The target is the FAD assembly factor SdhE from Hyphomicrobium.

Target sequence: MSDELEVRRRRALWRAGHRGTKELDILVGRFADARLAGMSLDDLEGFERFLKATEPEIQHWLLGPEGGAAGTEFADVVDEIRRFHGLA

Starting nanobody, numbered sequentially along the chain: QVQLQESGGGLVQAGGSLRLSCAASGSDSHFILMGWYRQAPGKEREFVATITIFGAPNYADSVKGRFTISRDNAKNTVYLQMNSLKPEDTAVYYCAVKDLLELPSGGNNFYWGQGTQVTVSS

The predicted pose of the binder on its target:
Amino acid sequence: MSDELEVRRRRALWRAGHRGTKELDILVGRFADARLAGMSLDDLEGFERFLKATEPEIQHWLLGPEGGAAGTEFADVVDEIRRFHGLA
Amino acid sequence: QVQLQESGGGLVQAGGSLRLSCAASGSDSHFILMGWYRQAPGKEREFVATITIFGAPNYADSVKGRFTISRDNAKNTVYLQMNSLKPEDTAVYYCAVKDLLELPSGGNNFYWGQGTQVTVSS
């Protein structure tokens, strides 16, 4: 249980920091650096699903005209990332 | 170090227009967010508008439809076109920028300009 959780956190951290653009590497990666260790299993599972979204989707949610991911399961995590960086 | 220089403020009659500019400079700066806040006498500084590096604007409700924010990424300059000005818009307007590479974890840190006065007479 704890070994599996630690492996998942390390994987999520690596994925968060390796999005392939400078903006997303920093926005998602630094959020993960600060918050991943404190996530519950439920929060981690939600974050893992968020990390599977495409780079254009994440860029749109974080930096695009709509300013968020309203109407998706990712609305809360996107709002947290945006607040963490002062984008909201 | 980020340096900000606002310009374009002044005195204008109600219903008039002004265009504010703010040029940002600094080595290796990547301004993910640029914007404007304002502070009227006796009040706290309040949000006016921001725009992301990809051009996504956000406005305070009190200025929507009257103000337009834009930016020129090649010049690291943000603009605020203020139309249909009201006496309530009278304030010192502060340029605010957020540098991607200097984002602290969990912070709402902006670099701030010195401010430019906008006065709207009735």

The structures here are computed rather than measured, so read every effect on binding as a prediction.

If we swap in the G107T mutant, does the binder hold onto the target any differently?

Result: Not really; its predicted hold matches that of the starting design, which remains the reference, our best design so far. In the binder's CDR3, G107 only grazes target residues F84, H85 and G86, and threonine makes no lasting contact. There seems to be little to lose here.

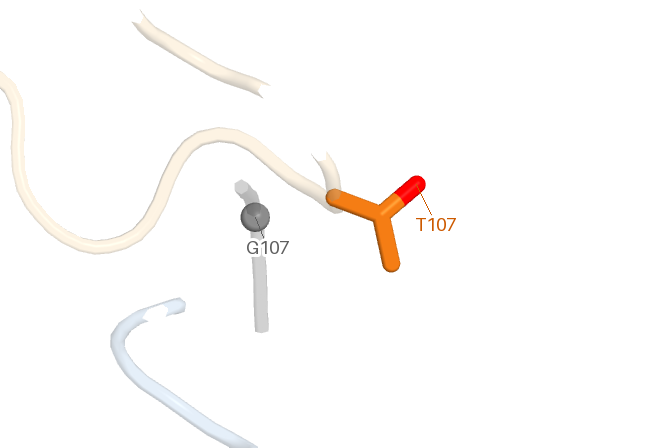
G107T, with the old binder laid onto the new pose and no target residue near enough to draw; close-ups show old side chains in gray, new ones in orange and target residues in blue. The close-ups each come from a single predicted structure, whose polar contacts are dashed; the discussion ignores those that don't recur across predictions.

Does L101E weaken or strengthen the association with the target?

Result: It is predicted to do neither, and the reference stays. CDR3 residue L101 lightly brushes the target's K22, I26 and R30, whereas glutamate forms a salt bridge with K22. Such a pairing may only repay the cost of taking two charged groups partly out of water.

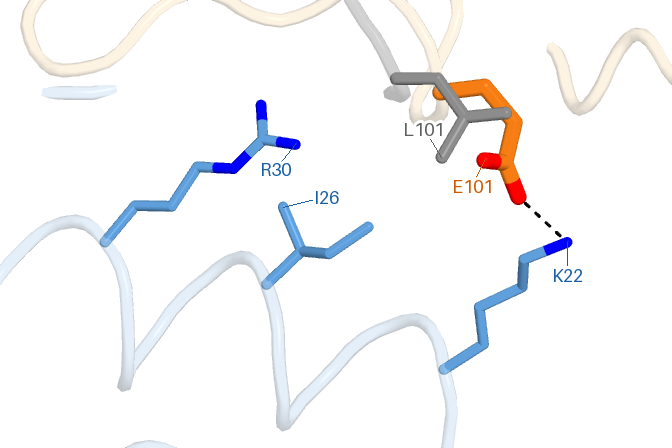
L101E beside target residues K22, I26 and R30.

If we make H30P and L101D together, do we lose affinity?

Result: Yes, predicted affinity falls, and both are dropped. In the reference, H30 of CDR1 hydrogen-bonds to the target's E23, while binder residue L101 makes only glancing contact. The mutant cannot be placed reliably, so its contacts are unknown. Proline cannot donate a hydrogen bond and restricts the backbone, but the aspartate could also contribute to the loss.

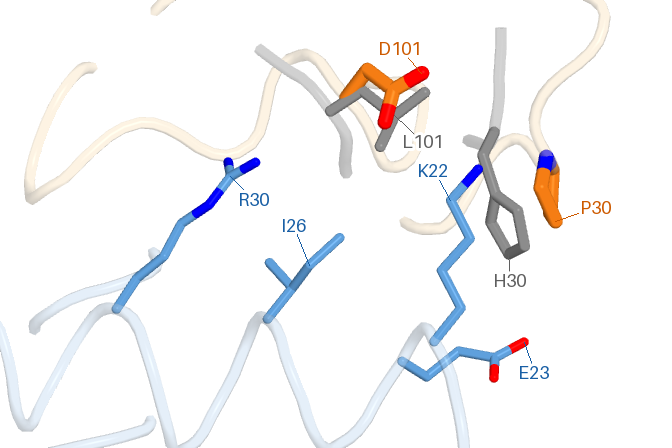
L101D and H30P with target residues K22, E23, I26 and R30.

How should L101F be ranked against the reference in binding the target?

Result: Level with the reference in predicted binding, so leucine stays. Where leucine skims the surface, phenylalanine rests against the target's I26, and its backbone hydrogen-bonds to the target's R30. An aromatic ring suits a nonpolar neighbor like isoleucine, yet the closer contact brings no clear gain.

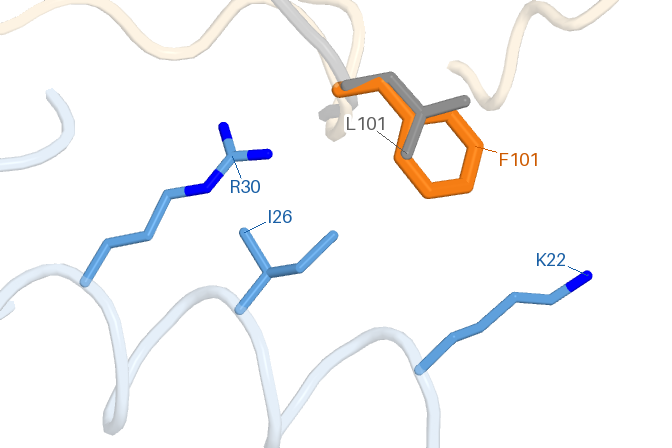
L101F with target residues K22, I26 and R30.

If we swap in I32L and G107D, does the binder's hold change?

Result: Yes, it is predicted to lose hold, and the reference stands. I32 in CDR1 lies against the target's E23 and L63, while the binder's G107 sits at the fringe of the interface. No dependable pose emerges for the mutant. Leucine branches differently from isoleucine and may fit less well, or aspartate may bring an unwelcome charge; the pair cannot tell us which.

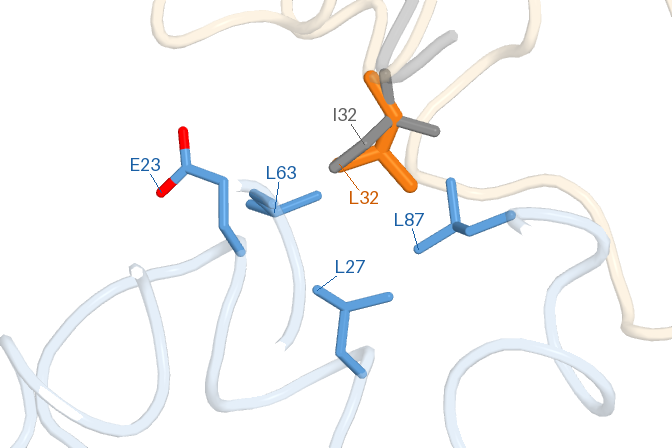
I32L among target residues E23, L27, L63 and L87.

Does K98I weaken or strengthen the association?

Result: It weakens the predicted association, so lysine is retained. K98 in CDR3 sits against the target's G86, and with isoleucine the binding arrangement becomes uncertain. Since this is a lone substitution, the loss belongs to this position. A short, branched hydrocarbon probably cannot replace lysine's long reach and polar tip beside the target's backbone.

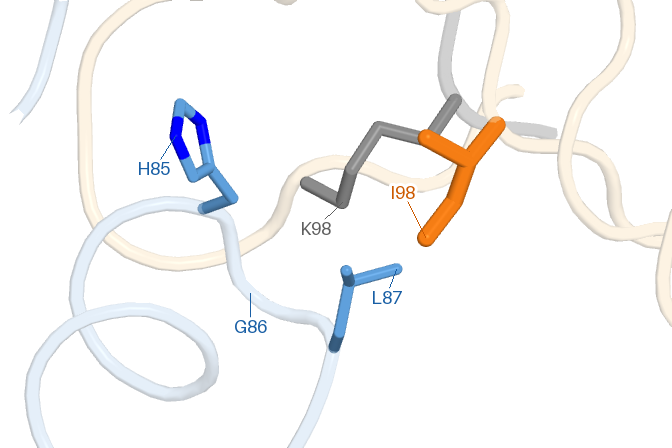
K98I near target residues H85, G86 and L87.

If we make F54S and A56Q, do we lose affinity?

Result: Yes, computed affinity falls, and neither is kept. In the reference CDR2, F54 presses against the target's E23, Q59 and L63, and A56 meets the target's G64 and P65. The mutant has no trustworthy pose. Serine gives up a broad aromatic surface and glutamine adds bulk next to a target loop, so either could be responsible.

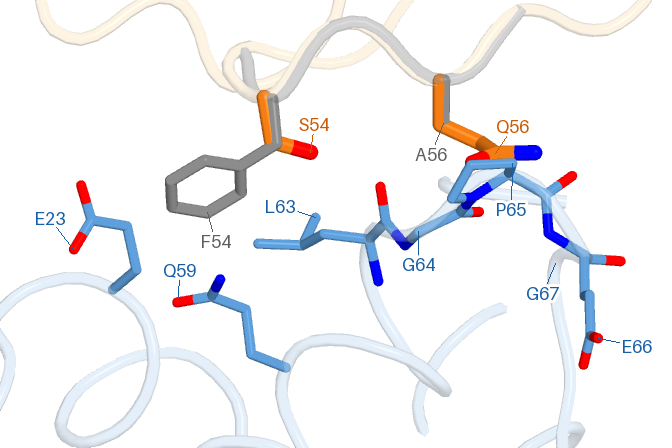
F54S and A56Q, laid onto the earlier design's pose, with target residues including E23, Q59, L63, G64 and P65.

Where should the mutant with I32E, A56G and L101V rank against the reference?

Result: Below it in predicted binding, so the reference is unchanged. These substitutions alter binder contacts with the target's E23 and L63 (from I32), G64 and P65 (from A56), and, faintly, K22, I26 and R30 (from L101). The new contacts cannot be read with confidence. Putting glutamate beside the target's acidic E23 and nonpolar L63 is a plausible liability, though it is not tested alone.

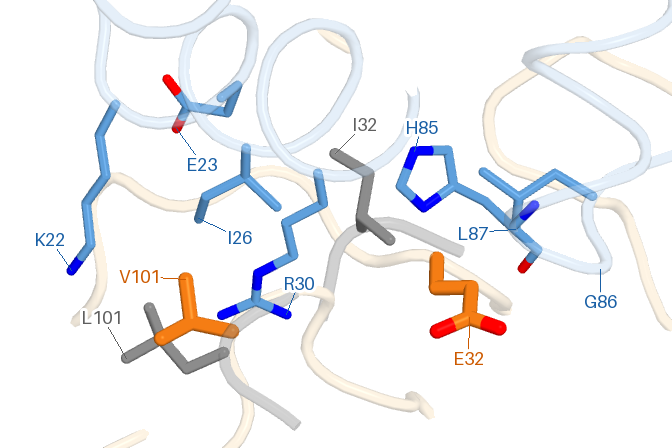
I32E and L101V with target residues including K22, E23, I26, R30 and L87.

If we swap in A56G alone, does the binder hold on any differently?

Result: Yes, it is predicted to hold on better, and this becomes the reference. Alanine leans on the target's G64 and P65, whereas glycine makes a backbone-to-backbone hydrogen bond with the target's L63. The binder's P57 also settles against P65. Removing the methyl group probably lets CDR2 approach more closely or bend more freely. Notice that the preceding mutant contains this same substitution: a losing combination can hide a useful change.

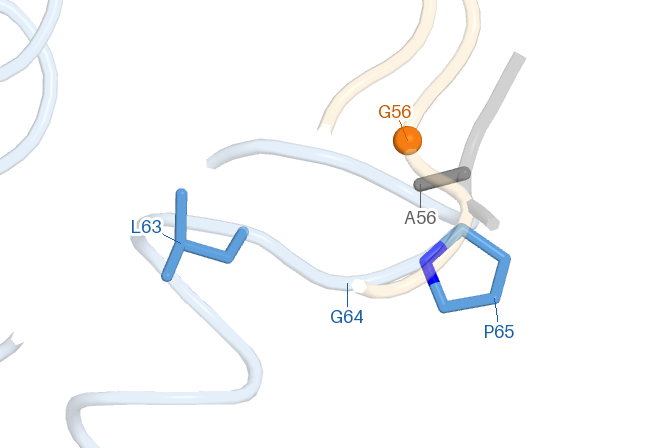
A56G beside target residues L63, G64 and P65.

Does combining G55F, P57T and P104G weaken or strengthen the association?

Result: It strengthens the modeled association, and all three join the reference. In CDR2, position 55 only skims the target's L63, G64 and P65 before and after, and T57 touches P65 more lightly than proline does. In CDR3, P104 rests on the target's R30 and F84, while glycine merely brushes these and H85. These lighter contacts do not explain the gain, and no single substitution can take the credit.

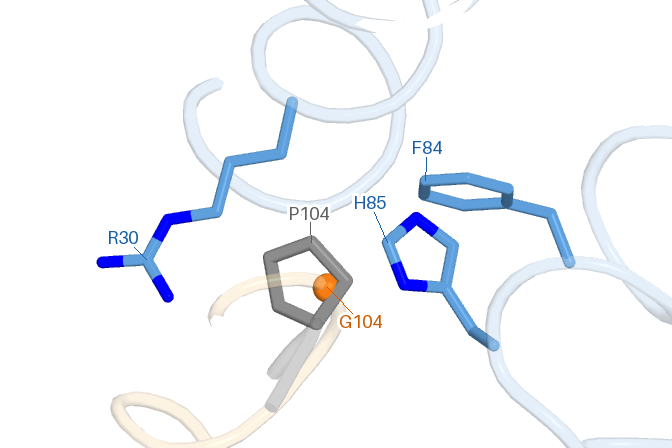
P104G with target residues R30, F84 and H85.

If we make L103F, do we lose affinity?

Result: Yes, affinity is expected to fall, so leucine stays. L103 in CDR3 lies against the target's H85 and hydrogen-bonds through its backbone to the target's R30. Phenylalanine preserves both interactions and also reaches target residues L27 and L87. Elsewhere, however, binder I32 loses its packing against target L63, as does binder L100 against target E23. The larger ring may gain local contact by disturbing the wider fit.

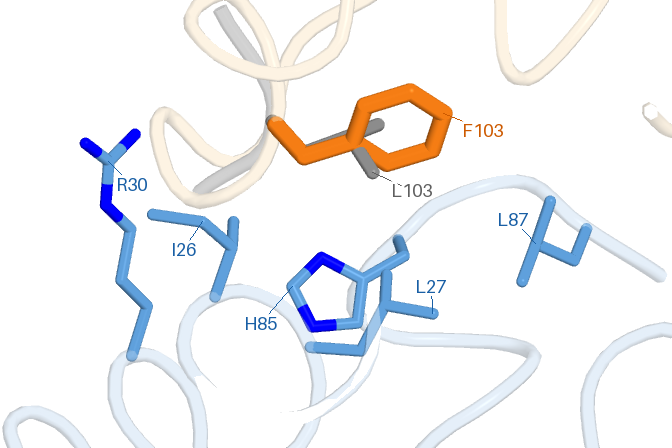
L103F among target residues I26, L27, R30, H85 and L87.

How should L33F be ranked against the reference?

Result: Far below it in predicted binding, and the substitution is discarded. L33 in CDR1 nestles against the target's L87; phenylalanine keeps that partner and adds the neighboring G86. The contacts alone do not account for so large a loss, although the ring may be too bulky for this site.

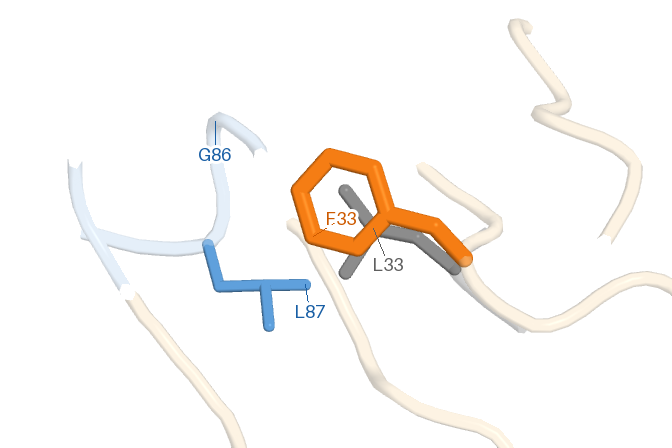
L33F next to target residues G86 and L87.

If we swap in L33S, T52D and S105E, does the hold on the target change?

Result: Yes, the predicted hold is much weaker, and none is carried forward. In the reference, binder L33 meets target L87, T52 of CDR2 rests on target L63 and hydrogen-bonds to its backbone, and S105 of CDR3 has no stable partner. The mutant's placement is unresolved. Losing nonpolar surface at 33 or putting a charge against L63 could each be costly, and a contribution from E105 cannot be excluded.

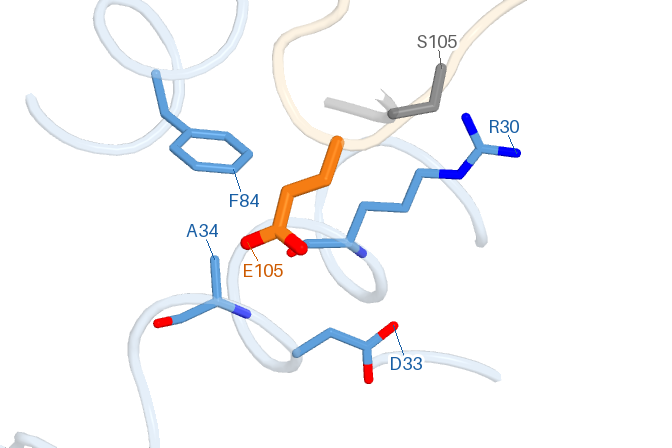
S105E, laid onto the earlier design's pose, with target residues R30, D33, A34 and F84.

Does pairing L101F with S105P weaken or strengthen the association?

Result: It is predicted to strengthen it, and both enter the reference. Binder position 101 keeps the backbone hydrogen bond it now has with the target's R30, and the ring adds packing against the target's I26. Proline at 105 meets the target's F84, where serine has no steady contact, and may also stiffen CDR3. The earlier neutral result for L101F makes proline tempting to credit, but the surrounding loop has since changed, so either or both may matter.

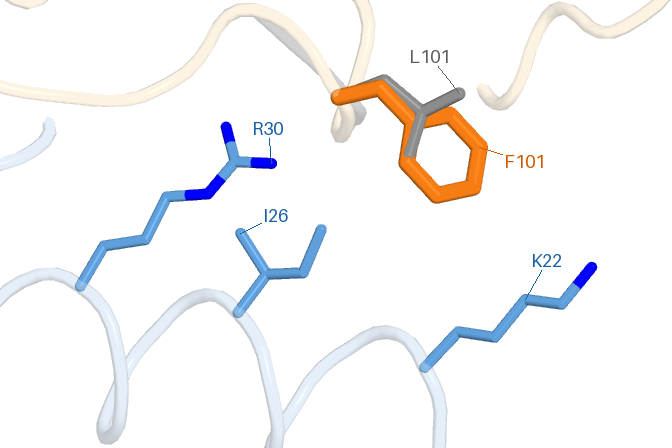
L101F alongside target residues K22, I26 and R30.

If we make L33F in this updated reference, do we lose affinity?

Result: Yes, predicted affinity again falls steeply, and leucine is retained. Both side chains lie against the target's L87, so the contacts offer no explanation. Seeing the loss in two backgrounds suggests that this position is sensitive to size or shape.

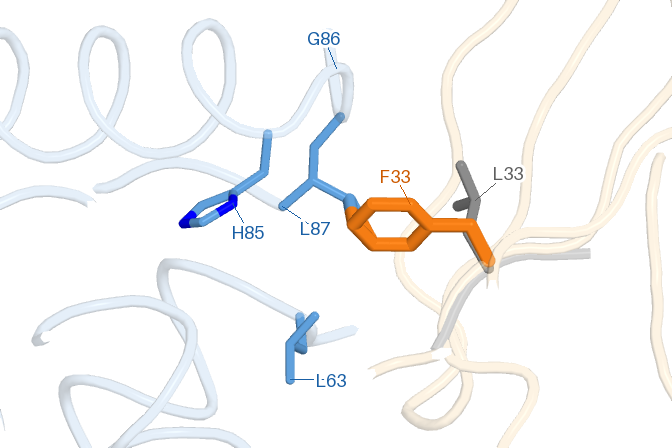
L33F with target residues L63, H85, G86 and L87.

How should the mutant with I32G, N58D and L103R rank against the reference?

Result: Far below it in predicted binding, so the reference stands. Beforehand, binder I32 sits against the target's E23 and L63, and N58 of CDR2 just reaches the target's A88. Binder L103 meets the target's I26 and H85, with a backbone hydrogen bond to R30. No reliable complex emerges for the mutant. Glycine removes a packing side chain and arginine brings charge to a largely nonpolar contact; both are plausible costs, but none of the three substitutions is isolated.

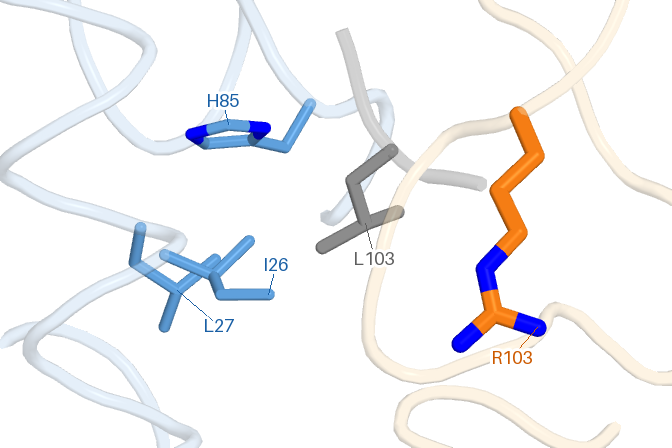
L103R, laid onto the earlier design's pose, with target residues I26, L27 and H85.

The best design overall carries G55F, A56G, P57T, L101F, P104G and S105P. It is predicted to bind far better than the start, with a confidently modeled interface.

Final sequence: QVQLQESGGGLVQAGGSLRLSCAASGSDSHFILMGWYRQAPGKEREFVATITIFFGTNYADSVKGRFTISRDNAKNTVYLQMNSLKPEDTAVYYCAVKDLFELGPGGNNFYWGQGTQVTVSS

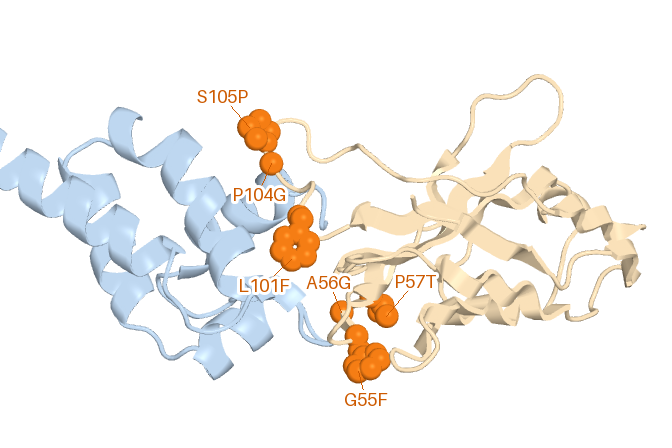
The whole final complex, with the target in pale blue, the binder in pale orange and side chains that differ from the start as orange spheres.

Around the target's E23 and L63, the predictions favor a close fit from CDR1 and CDR2. The binder supplies a hydrogen-bonding H30, a branched nonpolar I32, a small hydroxyl-bearing T52 and an aromatic F54, although these are only ever changed in combinations. The evidence is more direct for glycine at 56, which allows backbone pairing with target L63, and for leucine over phenylalanine at 33, against target L87.

In CDR3, they favor a long, polar K98, which in the final model hydrogen-bonds to the backbone of target H85 and G86. Nonpolar side chains cover the rest: binder L100 on target K22, E23 and I26, F101 on I26, L103 on I26 and H85, and P105 on F84. The binder's backbone at 101 and 103 also engages target R30.

The predictions argue against phenylalanine at binder positions 33 and 103 and isoleucine at 98, and more tentatively against charges at 32, 52 and 103. An added contact is not enough by itself, so judge each one by whether the rest of the interface stays in place.